# Shaping an antibody against Clostridium RNA polymerase subunit E

The target was DNA-directed RNA polymerase subunit E from Clostridium, or possibly one domain of it. Its binding site lay mostly on strands, where hydrophobic side chains sat among lysines.

Target sequence: MKAQYYYCNQCKRVFEESGECKFCNSKDIKVLKLGTSVNIIGSKTKGKFVKSINENLQLIIIDEAKNKVLKEVKAEKLRKVL

The binder was an antibody Fv, starting from: VH: QVQLVQSGAEVKKPGSSVKVSCKASGGDIYIGPTSWVRQAPGQGLEWMGWIDALDRKTNYAQKFQGRVIITADESSNTAYMELNSLKSEDTAVYYCAKEEFIELPDGRRAMGGGLLIWGQGTMVTVSS VL: DIVLTQTPLSLPVSLGDQASISCRSSQSLVNSNGQTYLHWYLQKPGQSPKLLIYKVSNRASGVPDRFSGSGSGTDFTLKISRVEAEDLGVYFCSQLSDSQIITFGAGTKLELK

Modelled complex:
């Protein structure tokens, strides 16, 4: 099942609901598009959004050894960067 | 299973351009880079360049810099290679090829496993 | 650019023979991340190349264990323990550099005597 994901343009949090941000109540909501840069909250890990798989978001990240790696992460662990 | 299907054979005159398409099915063109490799009759393999469609970045072999344009269209799941100012020595079979993410011993899935998926090739003949 | 030199360019064999193909690079293939992206491909007549061995010694999925790769630094070898008819064709080594450039060796044609 493909779910549409969004980010809040104010707090940068990522979620499934299109109406308003469930974290900060802003109505400035954008679609999380292919290639959007995100980081994993609580880490220095950054990646690019690819697609949703079940209840996870698939990212391509660059690891410490400069390799491109696939990683699946829950939306609540992500923040949009840029 | 990812498959790459290329456009059909072309006959071109010197000085013209050719644009070869490479449509992905069973997988996404934007996951991992797409390379273009050519092979002149009876000759070896020659890498031309790649596109990372997710990052919209290209890297070209020096020999082709300025003559080759590699693009991708996410909506059609297709990569393209355009070669300009064709010469008779550009007569070759042109392949698209993709790296897949390979599972490493530590369980991570990473790039660097070589060109696993190849298109069927497109013969381009340049003759006057 | 990194040059890969394959030897021999032609390797006549009988079925059941052991075959050994060399790939030597003009510089070390140990990248800044400590990995060596040296790969081997087989191209059978009329077909697209097919990945056999990646990162020196790892067999791609579905590749028989009679194929083995080895080497380090600048010198690499592909071995086939018992050549079968489906192994005939042209073998290419390739490398991926830190500069994101791919180069291929010239190929080794494995053919019947």
């Amino acid at each position: 099942m493909k779910a549409q994901y969004y980010y809040c343009n104010q707090c940068k949090r990522v979620f499934e609901e299109s109406g308003e941000c469930k974290f900060c109540n802003s109505k400035d909501i954008k679609v999380l598009k292919l290639g959007t840069s995100v980081n994993i909250i609580g880490s220095k890990t950054k990646g690019k959004f690819v697609k949703s798989i079940n209840e996870n978001l698939q990212l391509i990240i660059i690891d410490e050894a400069k390799n491109k790696v696939l990683k699946e992460v829950k939306a609540e662990k992500l923040r949009k960067v840029l | 299973q990812v498959q790459l299907v290329q456009s059909g054979a072309e006959v071109k005159k010197p000085g013209s351009s050719v644009k070869v398409s490479c449509k992905a099915s069973g997988g996404d063109i934007y996951i991992g880079p797409t390379s273009w490799v050519r092979q002149a009759p009876g000759q070896g393999l020659e890498w031309m360049g790649w596109i990372d469609a997710l990052d919209r970045k290209t890297n070209y072999a020096q020999k082709f810099q300025g003559r080759v344009i590699i693009t991708a269209d996410e909506s059609s799941n297709t990569a393209y290679m355009e070669l300009n100012s064709l010469k008779s020595e550009d007569t070759a079979v042109y392949y698209c090829a993709k790296e897949e993410f390979i599972e490493l011993p530590d369980g991570r899935r990473a790039m660097g496993g070589g060109l696993l998926i190849w298109g069927q090739g497109t013969m381009v003949t340049v003759s006057s | 650019d990194i040059v890969l030199t394959q030897t021999p360019l032609s390797l006549p064999v009988s079925l059941g023979d052991q075959a050994s193909i060399s790939c030597r690079s003009s510089q070390s293939l140990v990248n800044s991340n400590g990995q060596t992206y040296l790969h081997w491909y087989l191209q059978k007549p009329g077909q697209s190349p097919k990945l056999l061995i990646y990162k020196v010694s790892n067999r791609a999925s579905g590749v028989p264990d009679r194929f083995s790769g080895s080497g380090s630094g600048t010198d690499f070898t592909l071995k086939i323990s018992r050549v079968e008819a489906e192994d005939l064709g042209v073998y290419f080594c390739s490398q991926l550099s830190d500069s994101q450039i791919i180069t291929f060796g010239a190929g080794t044609k494995l053919e019947l005597k």

All structures and binding effects described here were inferred by computation rather than observed. Numbering is sequential along each chain. Binder residues are labelled heavy or light, and unlabelled residues belong to the target. Each step was compared with the current lead, the best design up to that point.

## The hydrophobic surface from L34 to L70

Step 1, heavy Y30L/F101Y, was predicted to be damaging. In the starting design, heavy Y30 in CDR-H1 rested against L34 and V50, while heavy F101 in CDR-H3 covered I60, K68, V69 and L70. The mutant could not be placed reliably on the target, so its contacts offered no explanation. The starting design remained the lead.

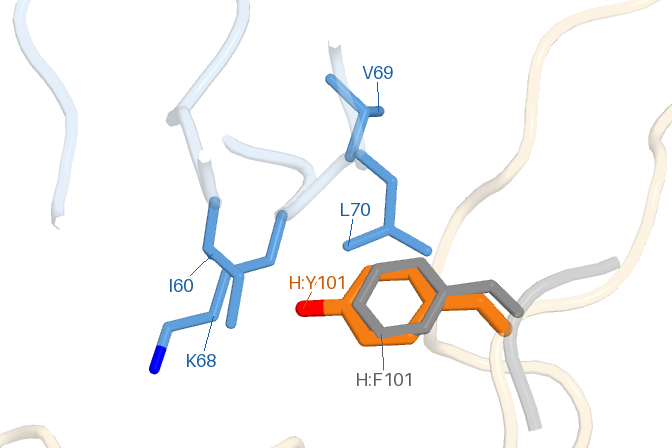
Heavy F101Y beside I60, K68, V69 and L70, with the old side chain gray, the new one orange and target residues blue. The close-ups each come from a single predicted structure, whose polar contacts are dashed; the text counts only contacts that most of the models share.

In step 2, heavy A53L was predicted to boost binding and was carried forward. This CDR-H2 alanine had no lasting target contact, and leucine only grazed L34. Elsewhere, heavy R56 and light Q35 gained hydrogen bonds to the backbones of L34 and A65, respectively, while heavy M111 lost its packing on K68 and light Y37 its hydrogen bond to N67. The benefit may have come from a shift in how the loops sat.

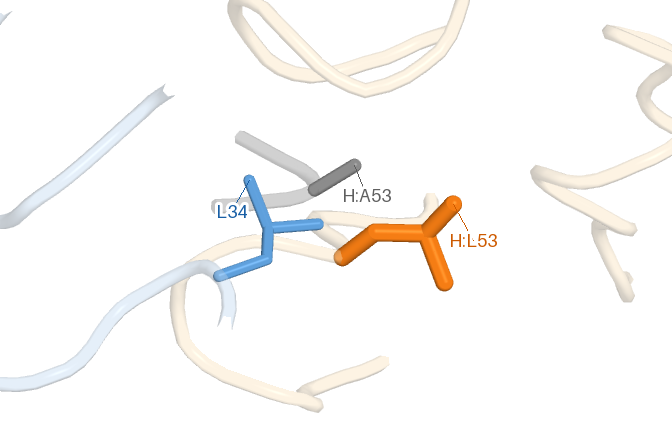
Heavy A53L beside target L34.

## CDR-H3 along the K68–L70 strand

Heavy R109T, in step 3, was predicted to diminish binding and was dropped. Threonine preserved the backbone hydrogen bond with L70 but lost arginine's packing on L70 and its salt bridge with E72. A short, neutral side chain presumably lacked the reach and charge for those roles.

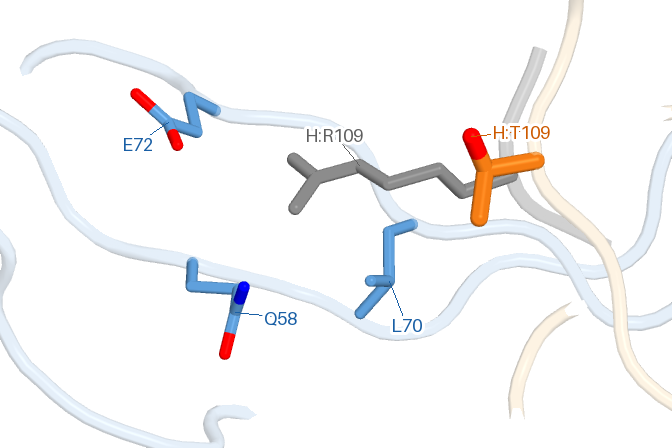
Heavy R109T with target Q58, L70 and E72.

Step 4 introduced heavy M111L, which was predicted to be advantageous and joined the current lead. Leucine retained the backbone hydrogen bond with K68 and added packing against that residue, although heavy F101 lost touch with V69. Lysine has a hydrocarbon stem beneath its charged tip, which may explain why leucine suited this spot.

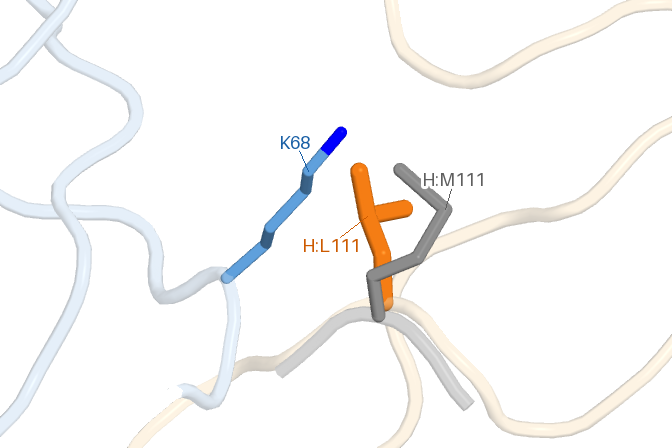
Heavy M111L beside target K68.

Heavy L111Y followed in step 5 and was predicted to be severely damaging, so leucine stayed. Tyrosine held the backbone bond but packed against I60 instead of K68, and light Q35 lost its hydrogen bond to N67. The ring may have been too bulky to fit without disturbing its neighbours.

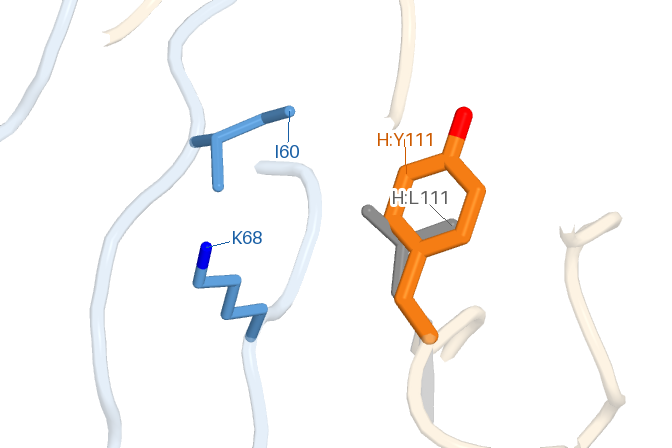
Heavy L111Y with target I60 and K68.

## The lysines and their neighbours

Step 6 paired heavy D52E with light N33D; predicted binding diminished, and neither was kept. The longer heavy E52 turned a marginal contact with K68 into a salt bridge, while light D33 in CDR-L1 lay against K66 as the asparagine had. These contacts did not explain the decline.

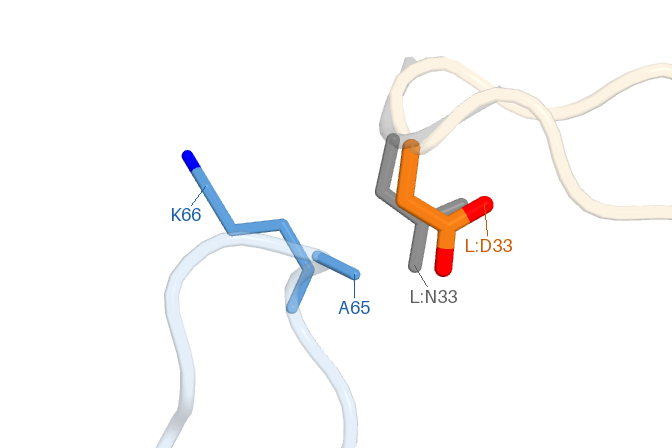
Light N33D with target A65 and K66.

In step 7, heavy F101Y with light N33A was predicted to be damaging and was discarded. Phenylalanine had touched I60 and L70, whereas tyrosine reached only L70, and heavy R109 lost its own L70 packing. Light A33 still met K66. Reduced hydrophobic packing was a plausible cause, but neither mutation was tested alone.

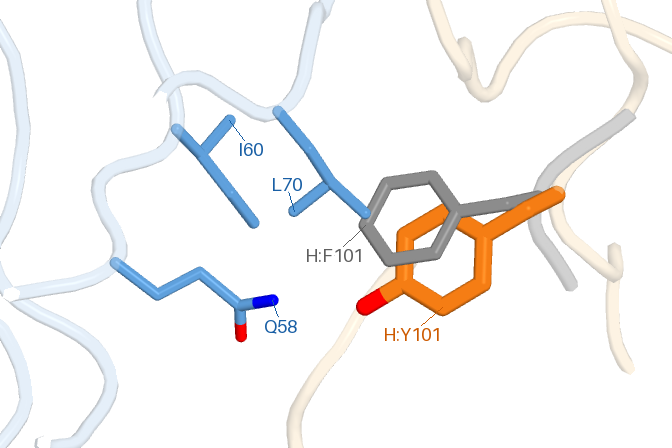
Heavy F101Y with target Q58, I60 and L70.

Heavy D28R, the charge reversal of step 8, was predicted to diminish binding. The CDR-H1 aspartate had formed a salt bridge with K51, but arginine found no stable partner, and heavy R108 came away from V69. A positive charge probably suited the nearby lysine poorly, and the aspartate was retained.

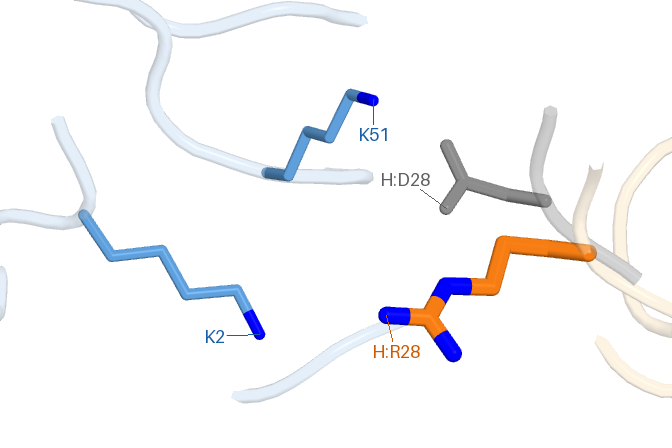
Heavy D28R with target K2 and K51.

Step 9, heavy L111S, was predicted to be damaging and left the current lead unchanged. Serine kept the backbone bond with K68 but not the packing, and light Q35 lost its bond to N67. Heavy E99 gained a salt bridge with K68, and heavy F101 settled against K68 and V69, yet these gains apparently could not replace leucine.

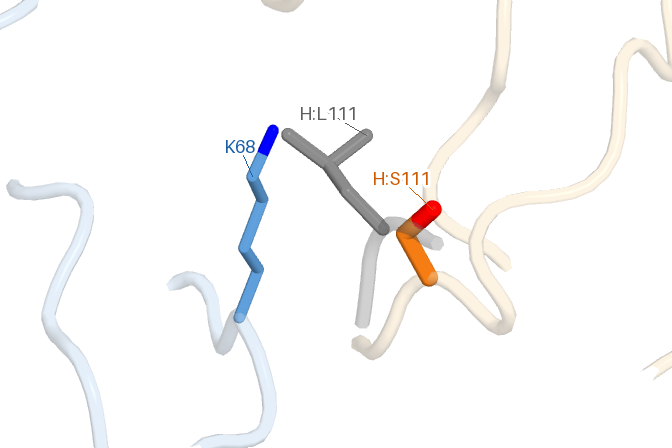
Heavy L111S beside target K68.

Step 10 combined heavy F101L with light Q35H. The pair was predicted to boost binding, and both were carried forward. Heavy L101 held L70 but gave up I60, and heavy D55 lost its salt bridge with K48. Light H35 preserved glutamine's hydrogen bonds to N67 and the A65 backbone while adding packing on K66. A ring able both to bond and to pack may have helped, though the credit could not be divided between the mutations.

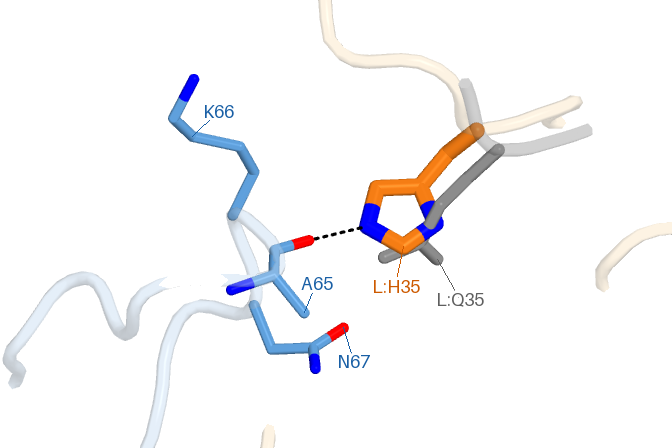
Light Q35H with target A65, K66 and N67.

Heavy R109L/A110V, in step 11, was predicted to be tolerated, with no clear gain, and was not adopted. Heavy L109 maintained the backbone bond and packing with L70, and heavy V110 lay on V69 as alanine had. Set beside the earlier threonine, this suggested that packing on L70 mattered more than positive charge at heavy position 109.

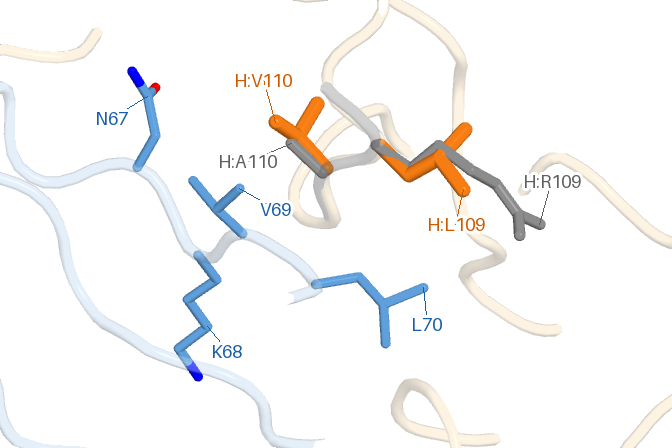
Heavy R109L/A110V with target N67, K68, V69 and L70.

## The patch around L34, V50 and I60

In step 12, heavy L54N was predicted to diminish binding and was set aside. The CDR-H2 leucine had nestled among L34, K48, V50 and I60. Asparagine exchanged that packing for a hydrogen bond to the F49 backbone, while heavy R56 gained contact with G35. A polar bond seemed poor compensation on such a hydrophobic patch.

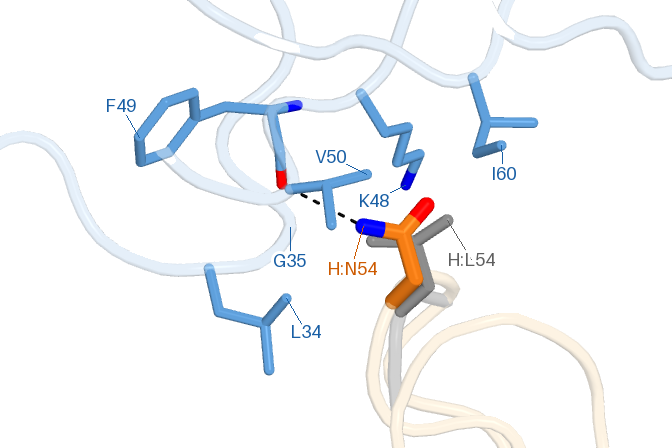
Heavy L54N with target L34, G35, K48, F49, V50 and I60.

A large loss of binding was predicted for heavy L111T in step 13, and it was rejected. In the current lead, heavy L111 now packed against I60. Threonine lost that contact and kept only the backbone bond with K68, although heavy D55 regained its salt bridge with K48. Like serine, threonine was probably too short and polar for this position.

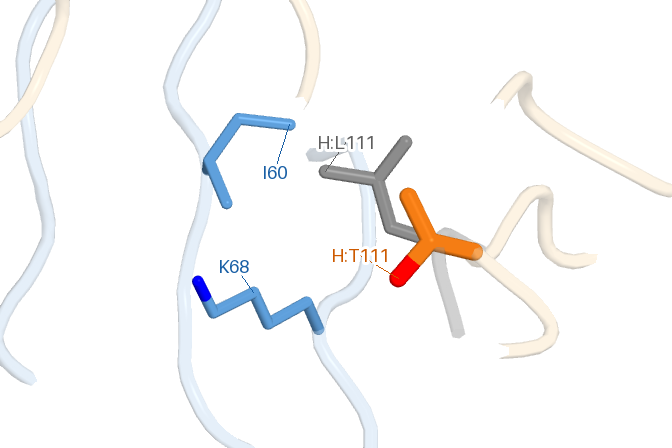
Heavy L111T with target I60 and K68.

Step 14, heavy L54I, was predicted to be neutral, so leucine remained. Isoleucine touched only K48, giving up L34, V50 and I60. The contacts did not explain why this cost so little, but the contrast with asparagine suggested that hydrophobic character mattered more than exact shape.

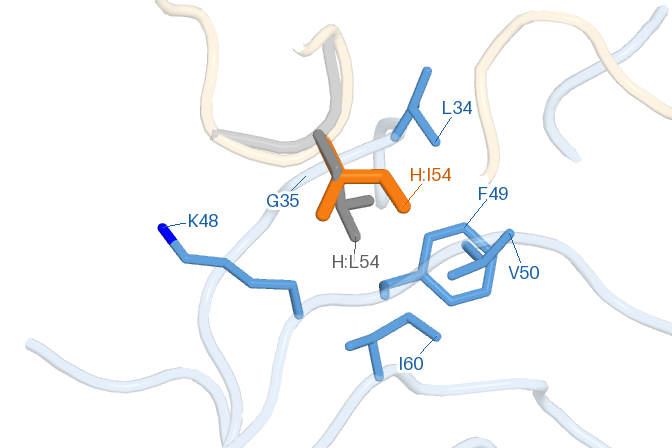
Heavy L54I with target L34, G35, K48, F49, V50 and I60.

Heavy L53T was predicted to be tolerated in step 15 but was not carried forward. Threonine brushed L34 as lightly as leucine had, while heavy R108 lost its packing on V69. Perhaps this position benefited from something larger than alanine without needing leucine in particular.

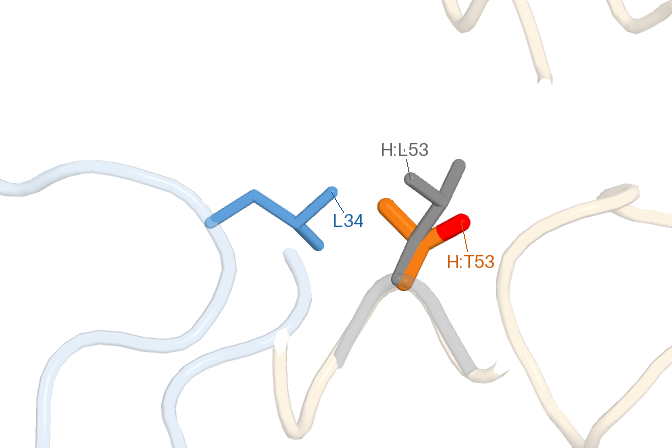
Heavy L53T beside target L34.

With heavy R56Y in step 16, predicted binding was essentially unchanged, and the current lead stood. Tyrosine, like arginine, hydrogen-bonded to the L34 backbone, which may explain the tolerance. Meanwhile, heavy D55 switched its salt bridge from K68 to K48, and light H35 added a bond to the K66 backbone.

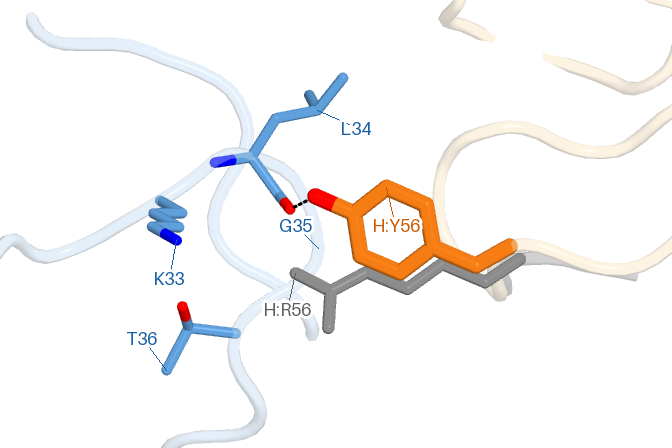
Heavy R56Y with target K33, L34, G35 and T36.

Step 17, heavy L54P/D55R, was predicted to diminish binding sharply and was discarded. Proline held K48 and V50 but lost L34 and I60, while arginine leaned on K48 and forfeited aspartate's salt bridge with K68. Heavy L111 also left I60, though heavy D28 gained packing on K51, and heavy Y30 reached G35 and the L34 backbone. Proline's backbone constraint, a positive charge among lysines, or both could have been responsible.

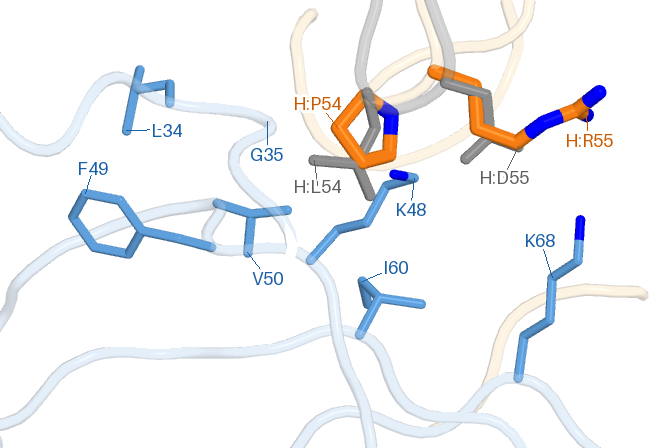
Heavy L54P/D55R with target L34, G35, K48, F49, V50, I60 and K68.

## The flanks at V50 and D63

Heavy Y30T/R108K, in step 18, was predicted to be tolerated without displacing the current lead. Heavy T30 kept L34 but lost V50, while heavy K108 retained the D63 salt bridge and V69 packing and added a bridge to E64. Heavy D55 again moved from K68 to K48, light H35 bonded to the K66 backbone, and framework residue heavy E74 came off L34. Gains and losses may have balanced.

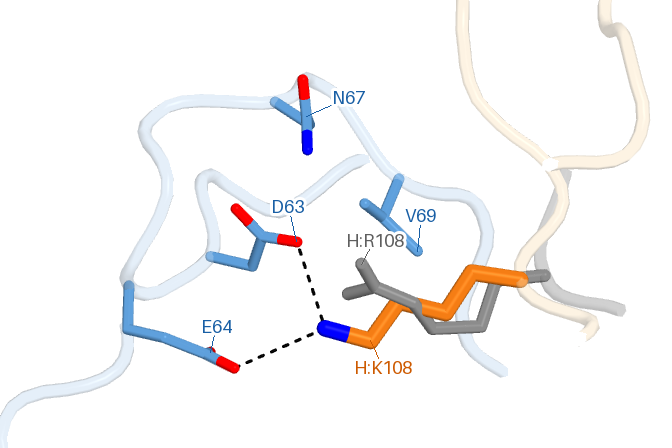
Heavy R108K with target D63, E64, N67 and V69.

## The interface as a whole

The best design was the one reached in step 10, carrying heavy A53L/F101L/M111L and light Q35H. It was predicted to bind far better than the starting design, with moderate confidence in the modelled interface.

Final sequence: VH: QVQLVQSGAEVKKPGSSVKVSCKASGGDIYIGPTSWVRQAPGQGLEWMGWIDLLDRKTNYAQKFQGRVIITADESSNTAYMELNSLKSEDTAVYYCAKEELIELPDGRRALGGGLLIWGQGTMVTVSS VL: DIVLTQTPLSLPVSLGDQASISCRSSQSLVNSNGHTYLHWYLQKPGQSPKLLIYKVSNRASGVPDRFSGSGSGTDFTLKISRVEAEDLGVYFCSQLSDSQIITFGAGTKLELK

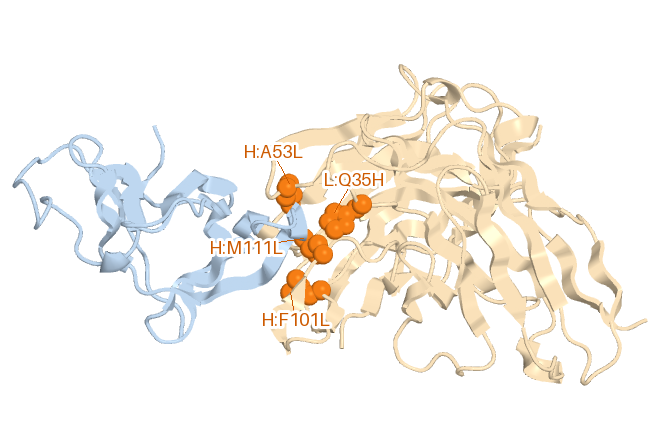
The whole final complex, with the target pale blue, the binder pale orange and side chains that differ from the start as orange spheres.

The predictions favored a CDR-H3 whose backbone paired with K68 and L70 through heavy positions 111 and 109. Leucine was the best residue tried at heavy 111, while heavy 109 appeared to need enough length to pack on L70. Heavy 54 suited an aliphatic side chain, either leucine or isoleucine, and heavy 53 accepted leucine or threonine.

Around that core, the favored design placed aspartates at heavy 28 and 55 opposite target lysines, and a positive residue at heavy 108 opposite D63. It combined leucine at heavy 101 against L70 with histidine at light 35 against A65 to N67.

The predictions argued against tyrosine or small polar residues at heavy 111, asparagine at heavy 54, threonine at heavy 109 and arginine at heavy 28. Heavy L54P/D55R, heavy D52E with light N33D, and both pairs containing heavy F101Y were also disfavored, though only as combinations. Giving up hydrophobic packing at heavy 54 or 111 was predicted to cost binding even when new polar contacts appeared in exchange.